# Fitting a minibinder to the loop and flanking helices of an acetyltransferase

A glycine in a surface loop was the most distinctive residue of this site: with no side chain in the way, its backbone lay open to an approaching binder. The target was an N-acetyltransferase domain-containing protein from Rhodobacterales, and the binder was a 79-residue miniprotein. Every structure and binding verdict here came from computation, and none from experiment.

Target sequence: MVSSTTRADSLCYRRSGSADAETVFDLVTASVSRLTPAPYPPQVVASWMAGRSPADYLADCSNGEIWIAEAGGRPVGFSHGVPGEIKRLFVAAGDTGRGAGAGLMQRALEDALPNGSGHVRIEATLNAVPFYAKWGFSETGRGVFPGRDPNLPQIDVVILERTF

Starting binder: DAERDRRFEGLQLVFQQVPDPEARRRLLRIALRVYGAESAEERERLEAEYLDELRAAFAAEGRSDAEAVSLFERNRRRQ

This is the structural model for those sequences.
Amino acid sequence: MVSSTTRADSLCYRRSGSADAETVFDLVTASVSRLTPAPYPPQVVASWMAGRSPADYLADCSNGEIWIAEAGGRPVGFSHGVPGEIKRLFVAAGDTGRGAGAGLMQRALEDALPNGSGHVRIEATLNAVPFYAKWGFSETGRGVFPGRDPNLPQIDVVILERTF
Amino acid sequence: DAERDRRFEGLQLVFQQVPDPEARRRLLRIALRVYGAESAEERERLEAEYLDELRAAFAAEGRSDAEAVSLFERNRRRQ
């Protein structure tokens, strides 16, 4: 093809910079928008995104804390690990078959395990539980994410944990 | 599963003995790729990559290639 085929799994990973805040926000927005009506009702998704903007990701992006996965230069997902925690991991829906989730998870875990071992916690959206279970995480509880608009419902999450 | 966990633990015991933090992080990343591998072929390739990185870390510290190979193999065999 092309006559040479561009491989579907031609992925590169890079650390974020300040210019990536809009890209990260767009990836979050697109991913969260697909979580309604399942597993979340529309008002819960609205609660999740209320009052959010690219500015919310600027500090994390500027610090280089976020890994960005790219296919041919196009952002297809990101992850954010910090010591002891995976805070976020999103893959664009059209790109879930490329191995980006695994690559982003590996990098988030590298950041979550700065000494190569230890306890890691995730507050996972309901749809993500099977993904993290493949990495040996187990449910230890349930929690809520309150959102920024107190007139909208809280977002239910699953608490997942594993010691490495 | 338990087998994957044991494989990771074996690699973990190895890279924890590498004093250079940057080398340990590179080895950790490969170990996590081994953990995530979906086939025996991919896992074997990644384990070879791990060993190559371990040998490079030992060489940078003036330690022998045989020492690196011995450490790697001892921890594989314990699994």
């Amino acid at each position: 093809m092309v006559s040479s085929t561009t491989r579907a799994d031609s992925l590169c990973y890079r650390r974020s910079g300040s210019a990536d805040a809009e890209t990260v926000f767009d990836l979050v927005t697109a991913s969260v928008s697909r979580l309604t009506p399942a597993p979340y009702p529309p008002q819960v998704v609205a609660s999740w995104m209320a009052g959010r903007s690219p500015a919310d990701y600027l500090a994390d992006c500027s610090n280089g804390e976020i890994w960005i996965a790219e296919a041919g230069g196009r952002p297809v997902g990101f992850s954010h690990g910090v010591p002891g925690e995976i805070k976020r991991l999103f893959v664009a829906a059209g790109d879930t078959g490329r191995g980006a989730g695994a690559g982003l998870m590996q990098r988030a875990l590298e950041d979550a395990l700065p000494n190569g071992s230890g306890h890691v916690r995730i507050e996972a959206t309901l749809n993500a539980v099977p993904f993290y279970a493949k990495w040996g995480f187990s449910e230890t509880g349930r929690g809520v994410f309150p959102g920024r608009d107190p007139n909208l419902p809280q977002i239910d999450v699953v608490i997942l944990e594993r010691t490495f | 599963d338990a087998e994957r966990d044991r494989r990771f633990e074996g690699l973990q015991l190895v890279f924890q003995q590498v004093p250079d933090p940057e080398a340990r992080r590179r080895l950790l990343r490969i170990a996590l790729r081994v953990y995530g591998a979906e086939s025996a072929e991919e896992r074997e390739r990644l384990e070879a990559e791990y060993l190559d990185e371990l040998r490079a870390a030992f060489a940078a510290e003036g330690r022998s290639d045989a020492e690196a190979v011995s450490l790697f193999e001892r921890n594989r065999r314990r699994q």

The binder used two helices. On helix 1, Arg4 hydrogen-bonded to the backbone of target Lys134, Asp5 formed a salt bridge with target Arg162, and Phe8 rested on target Phe164. Gln12 and Phe15 met the loop glycine, Gly116.

On helix 2, Leu28, Arg29, Leu32 and Arg33 covered the target helix carrying Gln106, Leu109 and Glu110, while Tyr35 reached target Trp135 and Arg162. Each mutant was built from the incumbent, the leading design at that point, and compared with it.

## Helix 1 and the end of helix 2

F8S was predicted to destabilize the complex severely. The binder's Phe8 had lain against Phe164 on a target strand, whereas serine only grazed target Arg162. The binder shifted, losing the Asp5 salt bridge and the hold of Gln12 and Phe15 on Gly116. New contacts from Gln12 to target Thr163 and from Arg24 to the loop did not compensate, which suggested that the ring had helped seat the whole helix.

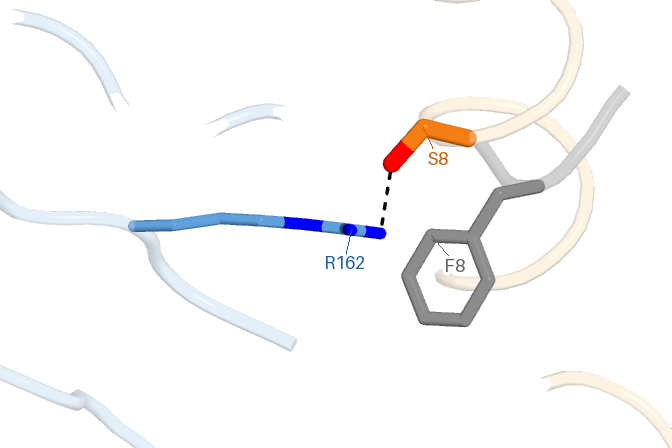
F8S near target Arg162, with the old binder laid onto the new pose; in the close-ups the old side chain is gray, the new one orange and target residues blue. Only one of the repeated predictions is pictured each time, with dashes for its possible hydrogen bonds; only those that persist from model to model count as bonds in the text.

Q16N came out behind in the prediction. On helix 1, Gln16 had only brushed target Ser117, and the shorter asparagine brushed target Asn115 instead. Such marginal contacts did not explain the loss.

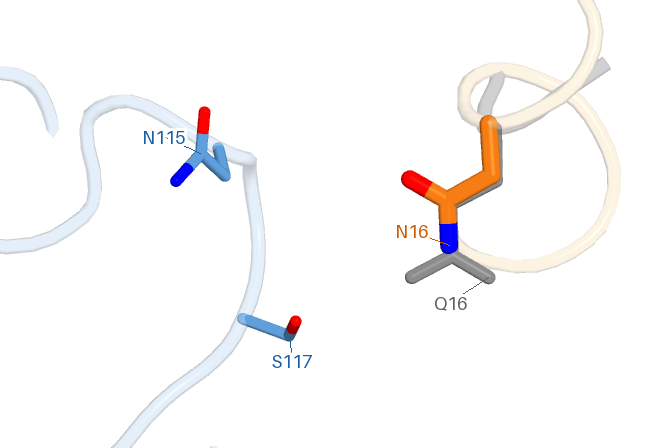
Q16N beside target Asn115 and Ser117.

Y35I was expected to be a much weaker binder. Isoleucine still touched target Trp135 but lost the tyrosine's packing and hydrogen bond with Arg162. The binder also moved, giving up the polar contacts of Arg4, Asp5 and Gln12 while picking up others through Phe8, Phe15 and Leu28. The disturbance thus spread well beyond the mutated residue.

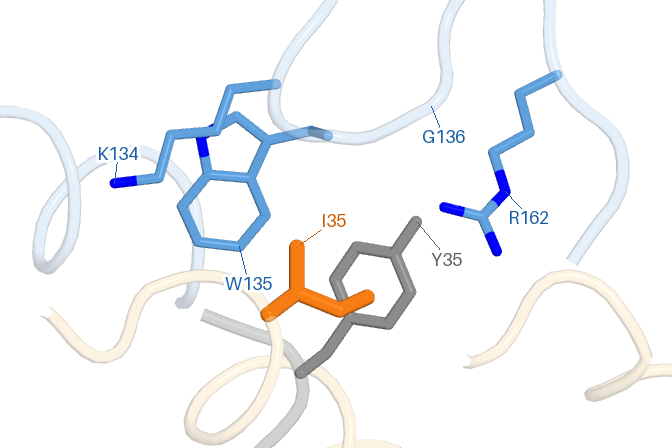
Y35I with target Lys134, Trp135, Gly136 and Arg162.

Y35L was predicted to bind more tightly and became the incumbent. Leucine also kept Trp135 and let go of Arg162, so the tyrosine's hydrogen bond was evidently dispensable. The difference from isoleucine was probably shape: leucine branches farther from the backbone, which suits a helix and may have let it settle better against the indole ring.

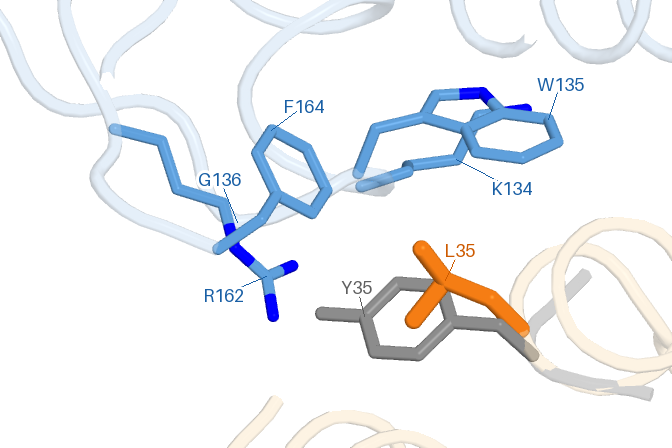
Y35L among target Lys134, Trp135, Gly136, Arg162 and Phe164.

## The charged contacts at Arg162 and Glu110

D5P+R29N was predicted to be very harmful, and the binder could no longer be placed reliably. The mutations removed the charges that had paired binder Asp5 with target Arg162 and binder Arg29 with target Glu110. Proline might also have strained helix 1, but the blame could not be divided between the two.

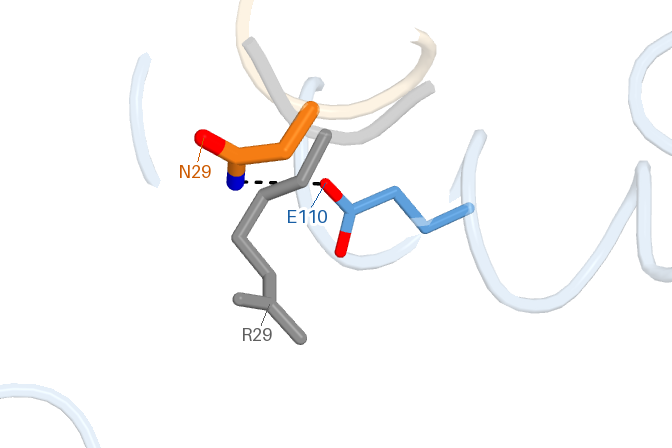
The R29N mutation of D5P+R29N, with target Glu110.

R25K+R29N fell far behind in the prediction. In the incumbent, both helix 2 arginines lay against target Glu110. Lys25 found no lasting partner, and Asn29 traded the salt bridge for a hydrogen bond to target Gln106. Leaving the glutamate without either arginine was a plausible cause, although neither mutation was tested alone.

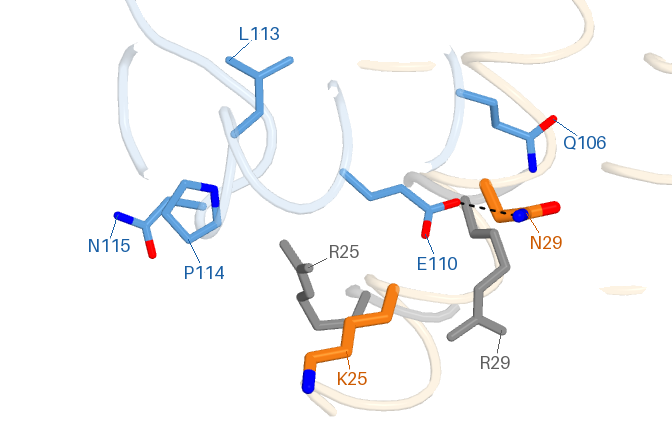
R25K+R29N with target Gln106, Glu110, Leu113, Pro114 and Asn115.

## The Gly116 loop and its surroundings

F15R was predicted to bind far more weakly. The binder's Phe15 had covered Gly116, and arginine kept that contact while adding a hydrogen bond to the glycine backbone. The contacts alone therefore did not account for the result. Perhaps a flexible, charged chain made a poorer cover for the loop than a flat ring.

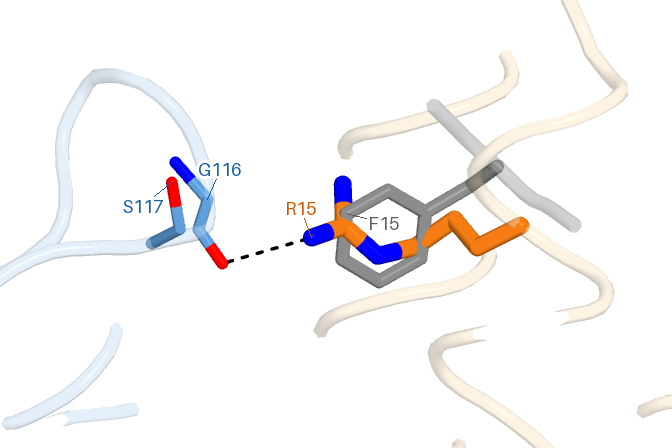
F15R beside target Gly116 and Ser117.

D5E+Q12H was expected to be a weaker binder. Both helix 1 interactions survived, with Glu5 pairing with target Arg162 and His12 bonding to the Gly116 backbone. A longer acid or a stiffer hydrogen-bond donor may have fitted less comfortably, but the contacts pointed to neither.

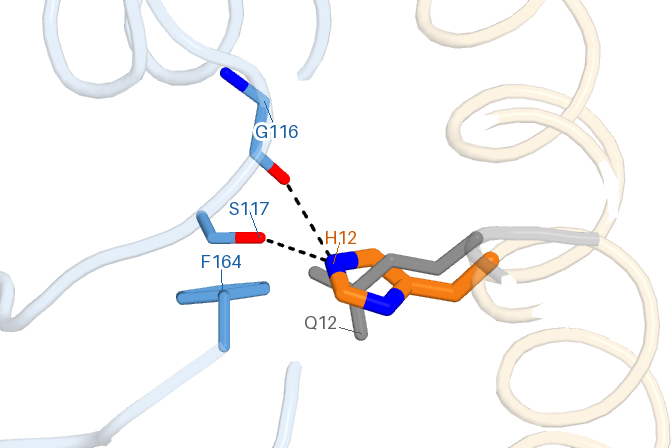
The Q12H mutation of D5E+Q12H, with target Gly116, Ser117 and Phe164.

For Q16L+R25Y, the prediction was a strongly destabilized complex. The binder left its contacts with Ser117 and Glu110 for a different pose. Leu16 now lay against target Pro41, Gln43 and Pro153, while Tyr25 met Leu126, Glu139, Arg142 and Val158 and hydrogen-bonded to Glu139. These partners belonged to a less favored arrangement, so they offered little guidance for the original site.

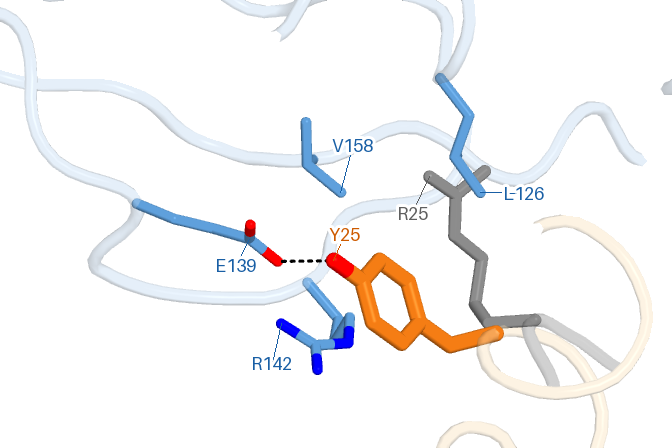
R25Y from Q16L+R25Y against target Leu126, Glu139, Arg142 and Val158, with the old binder laid onto the new pose.

R25H on its own was predicted to be highly harmful, leaving no dependable placement for the binder. Arg25 had reached from helix 2 to target Glu110, and histidine is shorter and mostly uncharged. Since the mutants carrying lysine or tyrosine here had also fared badly, the position seemed to need arginine's long reach and guanidinium group.

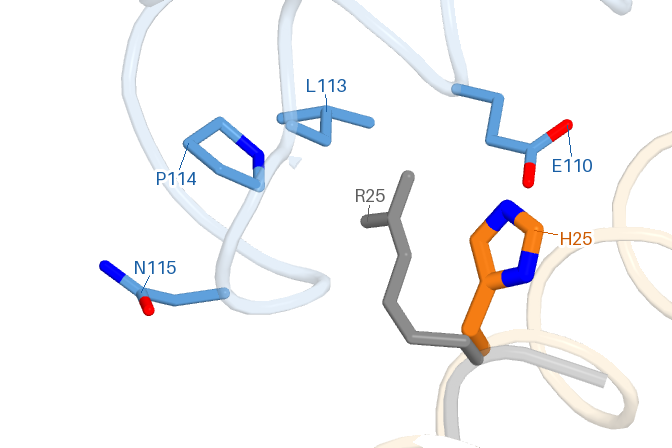
R25H laid onto the earlier design's pose, near target Glu110, Leu113, Pro114 and Asn115.

Q12K came out well behind in the prediction. The binder's glutamine had hydrogen-bonded to the Gly116 backbone, but lysine merely skimmed target Ser117 and Phe164. The earlier mutant with histidine had kept that bond and suffered less, which supported the idea that the bond mattered.

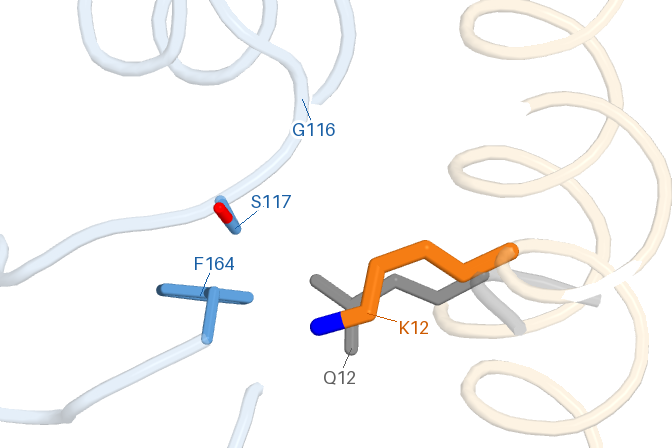
Q12K with target Gly116, Ser117 and Phe164.

F8L was expected to be a far weaker binder, and its position on the target became uncertain. Leucine preserved hydrophobic character but removed the ring that had met target Phe164. Taken with the serine result, this implied that position 8 needed the size or flat face of phenylalanine.

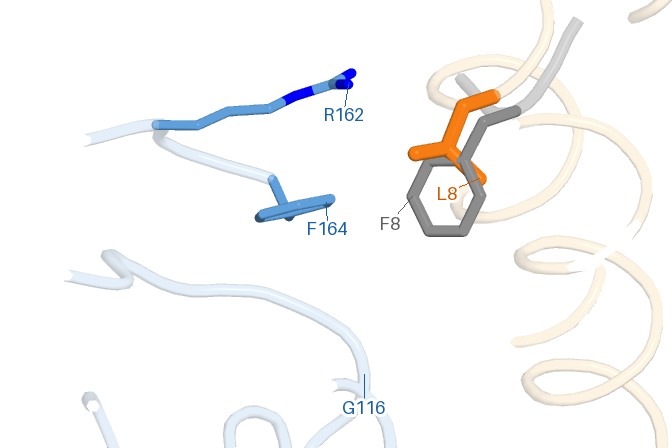
F8L near target Gly116, Arg162 and Phe164.

F15Y+L28F was predicted to stabilize the complex, and both mutations joined Y35L in the incumbent. Binder Tyr15 still covered Gly116 and added a hydrogen bond to its backbone, this time without sacrificing the ring as arginine had. Leu28 had touched only Gly116 in the preceding incumbent, whereas Phe28 spread across target Glu110, Leu113 and Gly116. Either the new bond or the broader packing could have supplied the gain.

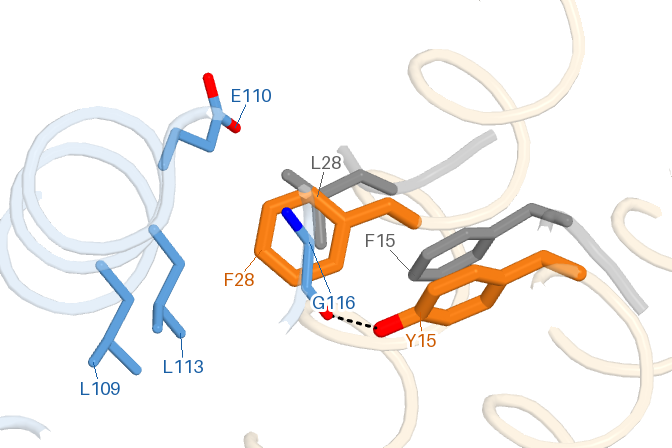
F15Y+L28F with target Leu109, Glu110, Leu113 and Gly116.

## The Arg162, Trp135 and Phe164 side

D5S was predicted to be helpful and was carried forward. Near the start of helix 1, a hydrogen bond from serine to target Arg162 replaced the aspartate's salt bridge. A negative charge was therefore unnecessary here. The order of serine, aspartate and the glutamate mutant was consistent with a preference for a small polar group, though glutamate had never been tested alone.

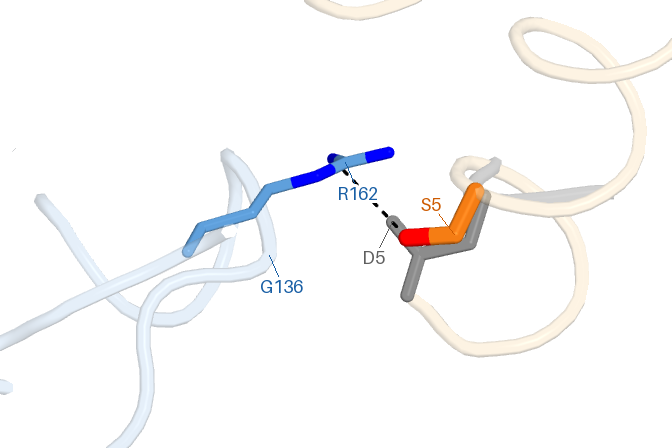
D5S beside target Gly136 and Arg162.

L35I was predicted to bind much more weakly. Both side chains touched target Trp135, so the contacts did not distinguish them. Isoleucine had now done badly at this binder position in two backgrounds, strengthening the inference that branching next to the backbone suited it poorly.

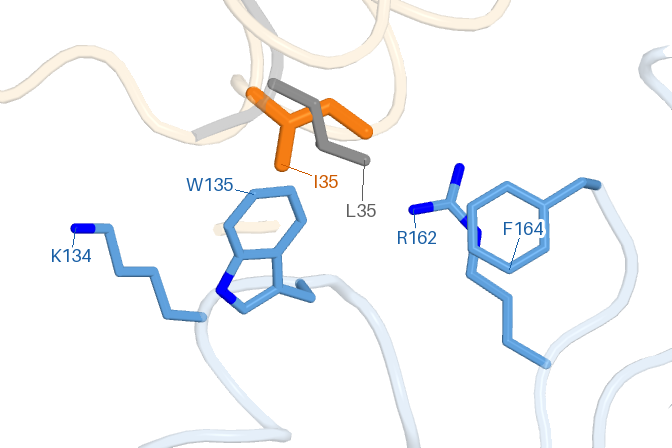
L35I with target Lys134, Trp135, Arg162 and Phe164.

F8S+E38Q was predicted to destabilize the complex greatly. Ser8 hydrogen-bonded to target Arg162 but abandoned Phe164. In the binder loop after helix 2, Glu38 had formed a salt bridge with target Lys134, whereas glutamine only glanced off target Ala102. The hydrogen bonds from Ser5 and Gln12 disappeared too. F8S had already been very costly alone, so the effect of E38Q remained unknown.

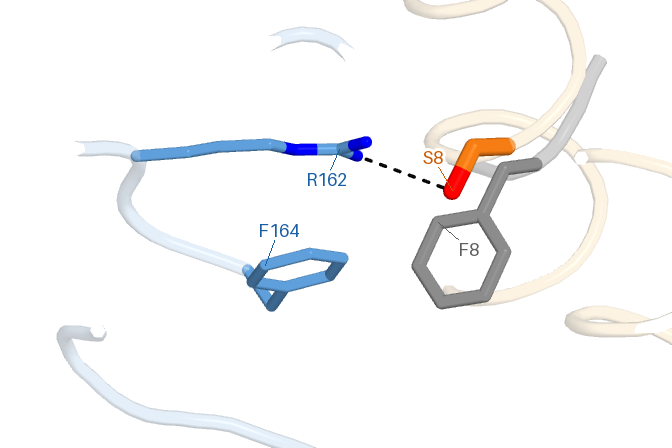
The F8S mutation of F8S+E38Q, with target Arg162 and Phe164.

## The interface as a whole

The best design overall was D5S+F15Y+L28F+Y35L, which was expected to be a much stronger binder than the starting design and had a confidently modelled interface.

Final binder: DAERSRRFEGLQLVYQQVPDPEARRRLFRIALRVLGAESAEERERLEAEYLDELRAAFAAEGRSDAEAVSLFERNRRRQ

In this model, binder Arg25 lay against target Pro114 and hydrogen-bonded to the backbones of Glu110, Leu113 and Pro114, a possible reason why it had been hard to replace. Binder Glu9 formed a salt bridge with Arg162, so that arginine had an acidic partner even without Asp5.

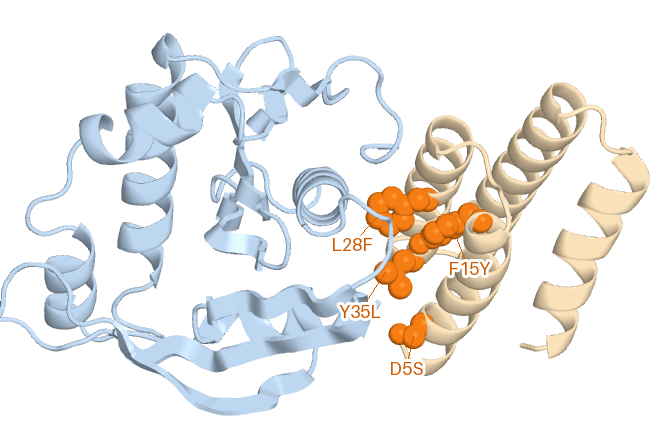
The final complex, with the target pale blue, the binder pale orange and the side chains that differ from the start shown as orange spheres.

On helix 1, the predictions favored phenylalanine at position 8 against target Phe164, serine at 5 beside Arg162, and glutamine at 12 bonding to the Gly116 backbone. They also favored aromatic rings at binder positions 15 and 28 around that glycine, with tyrosine and phenylalanine supported only as a pair.

On helix 2, they favored arginine at 25 for the target's Glu110 to Pro114 stretch and leucine at 35 against Trp135. Arg29 opposite Glu110 and Glu38 opposite Lys134 looked worth keeping, though both were changed only in double mutants. Leu32 and Arg33 contacted the helix bearing Gln106 but were never varied.

The predictions argued against shrinking Phe8, putting long positive side chains at 12 or 15, shortening Gln16, replacing Arg25 or using isoleucine at 35. Overall, they favored side chains whose shape fitted the site, and an extra hydrogen bond did not make up for a lost ring at 8 or 15.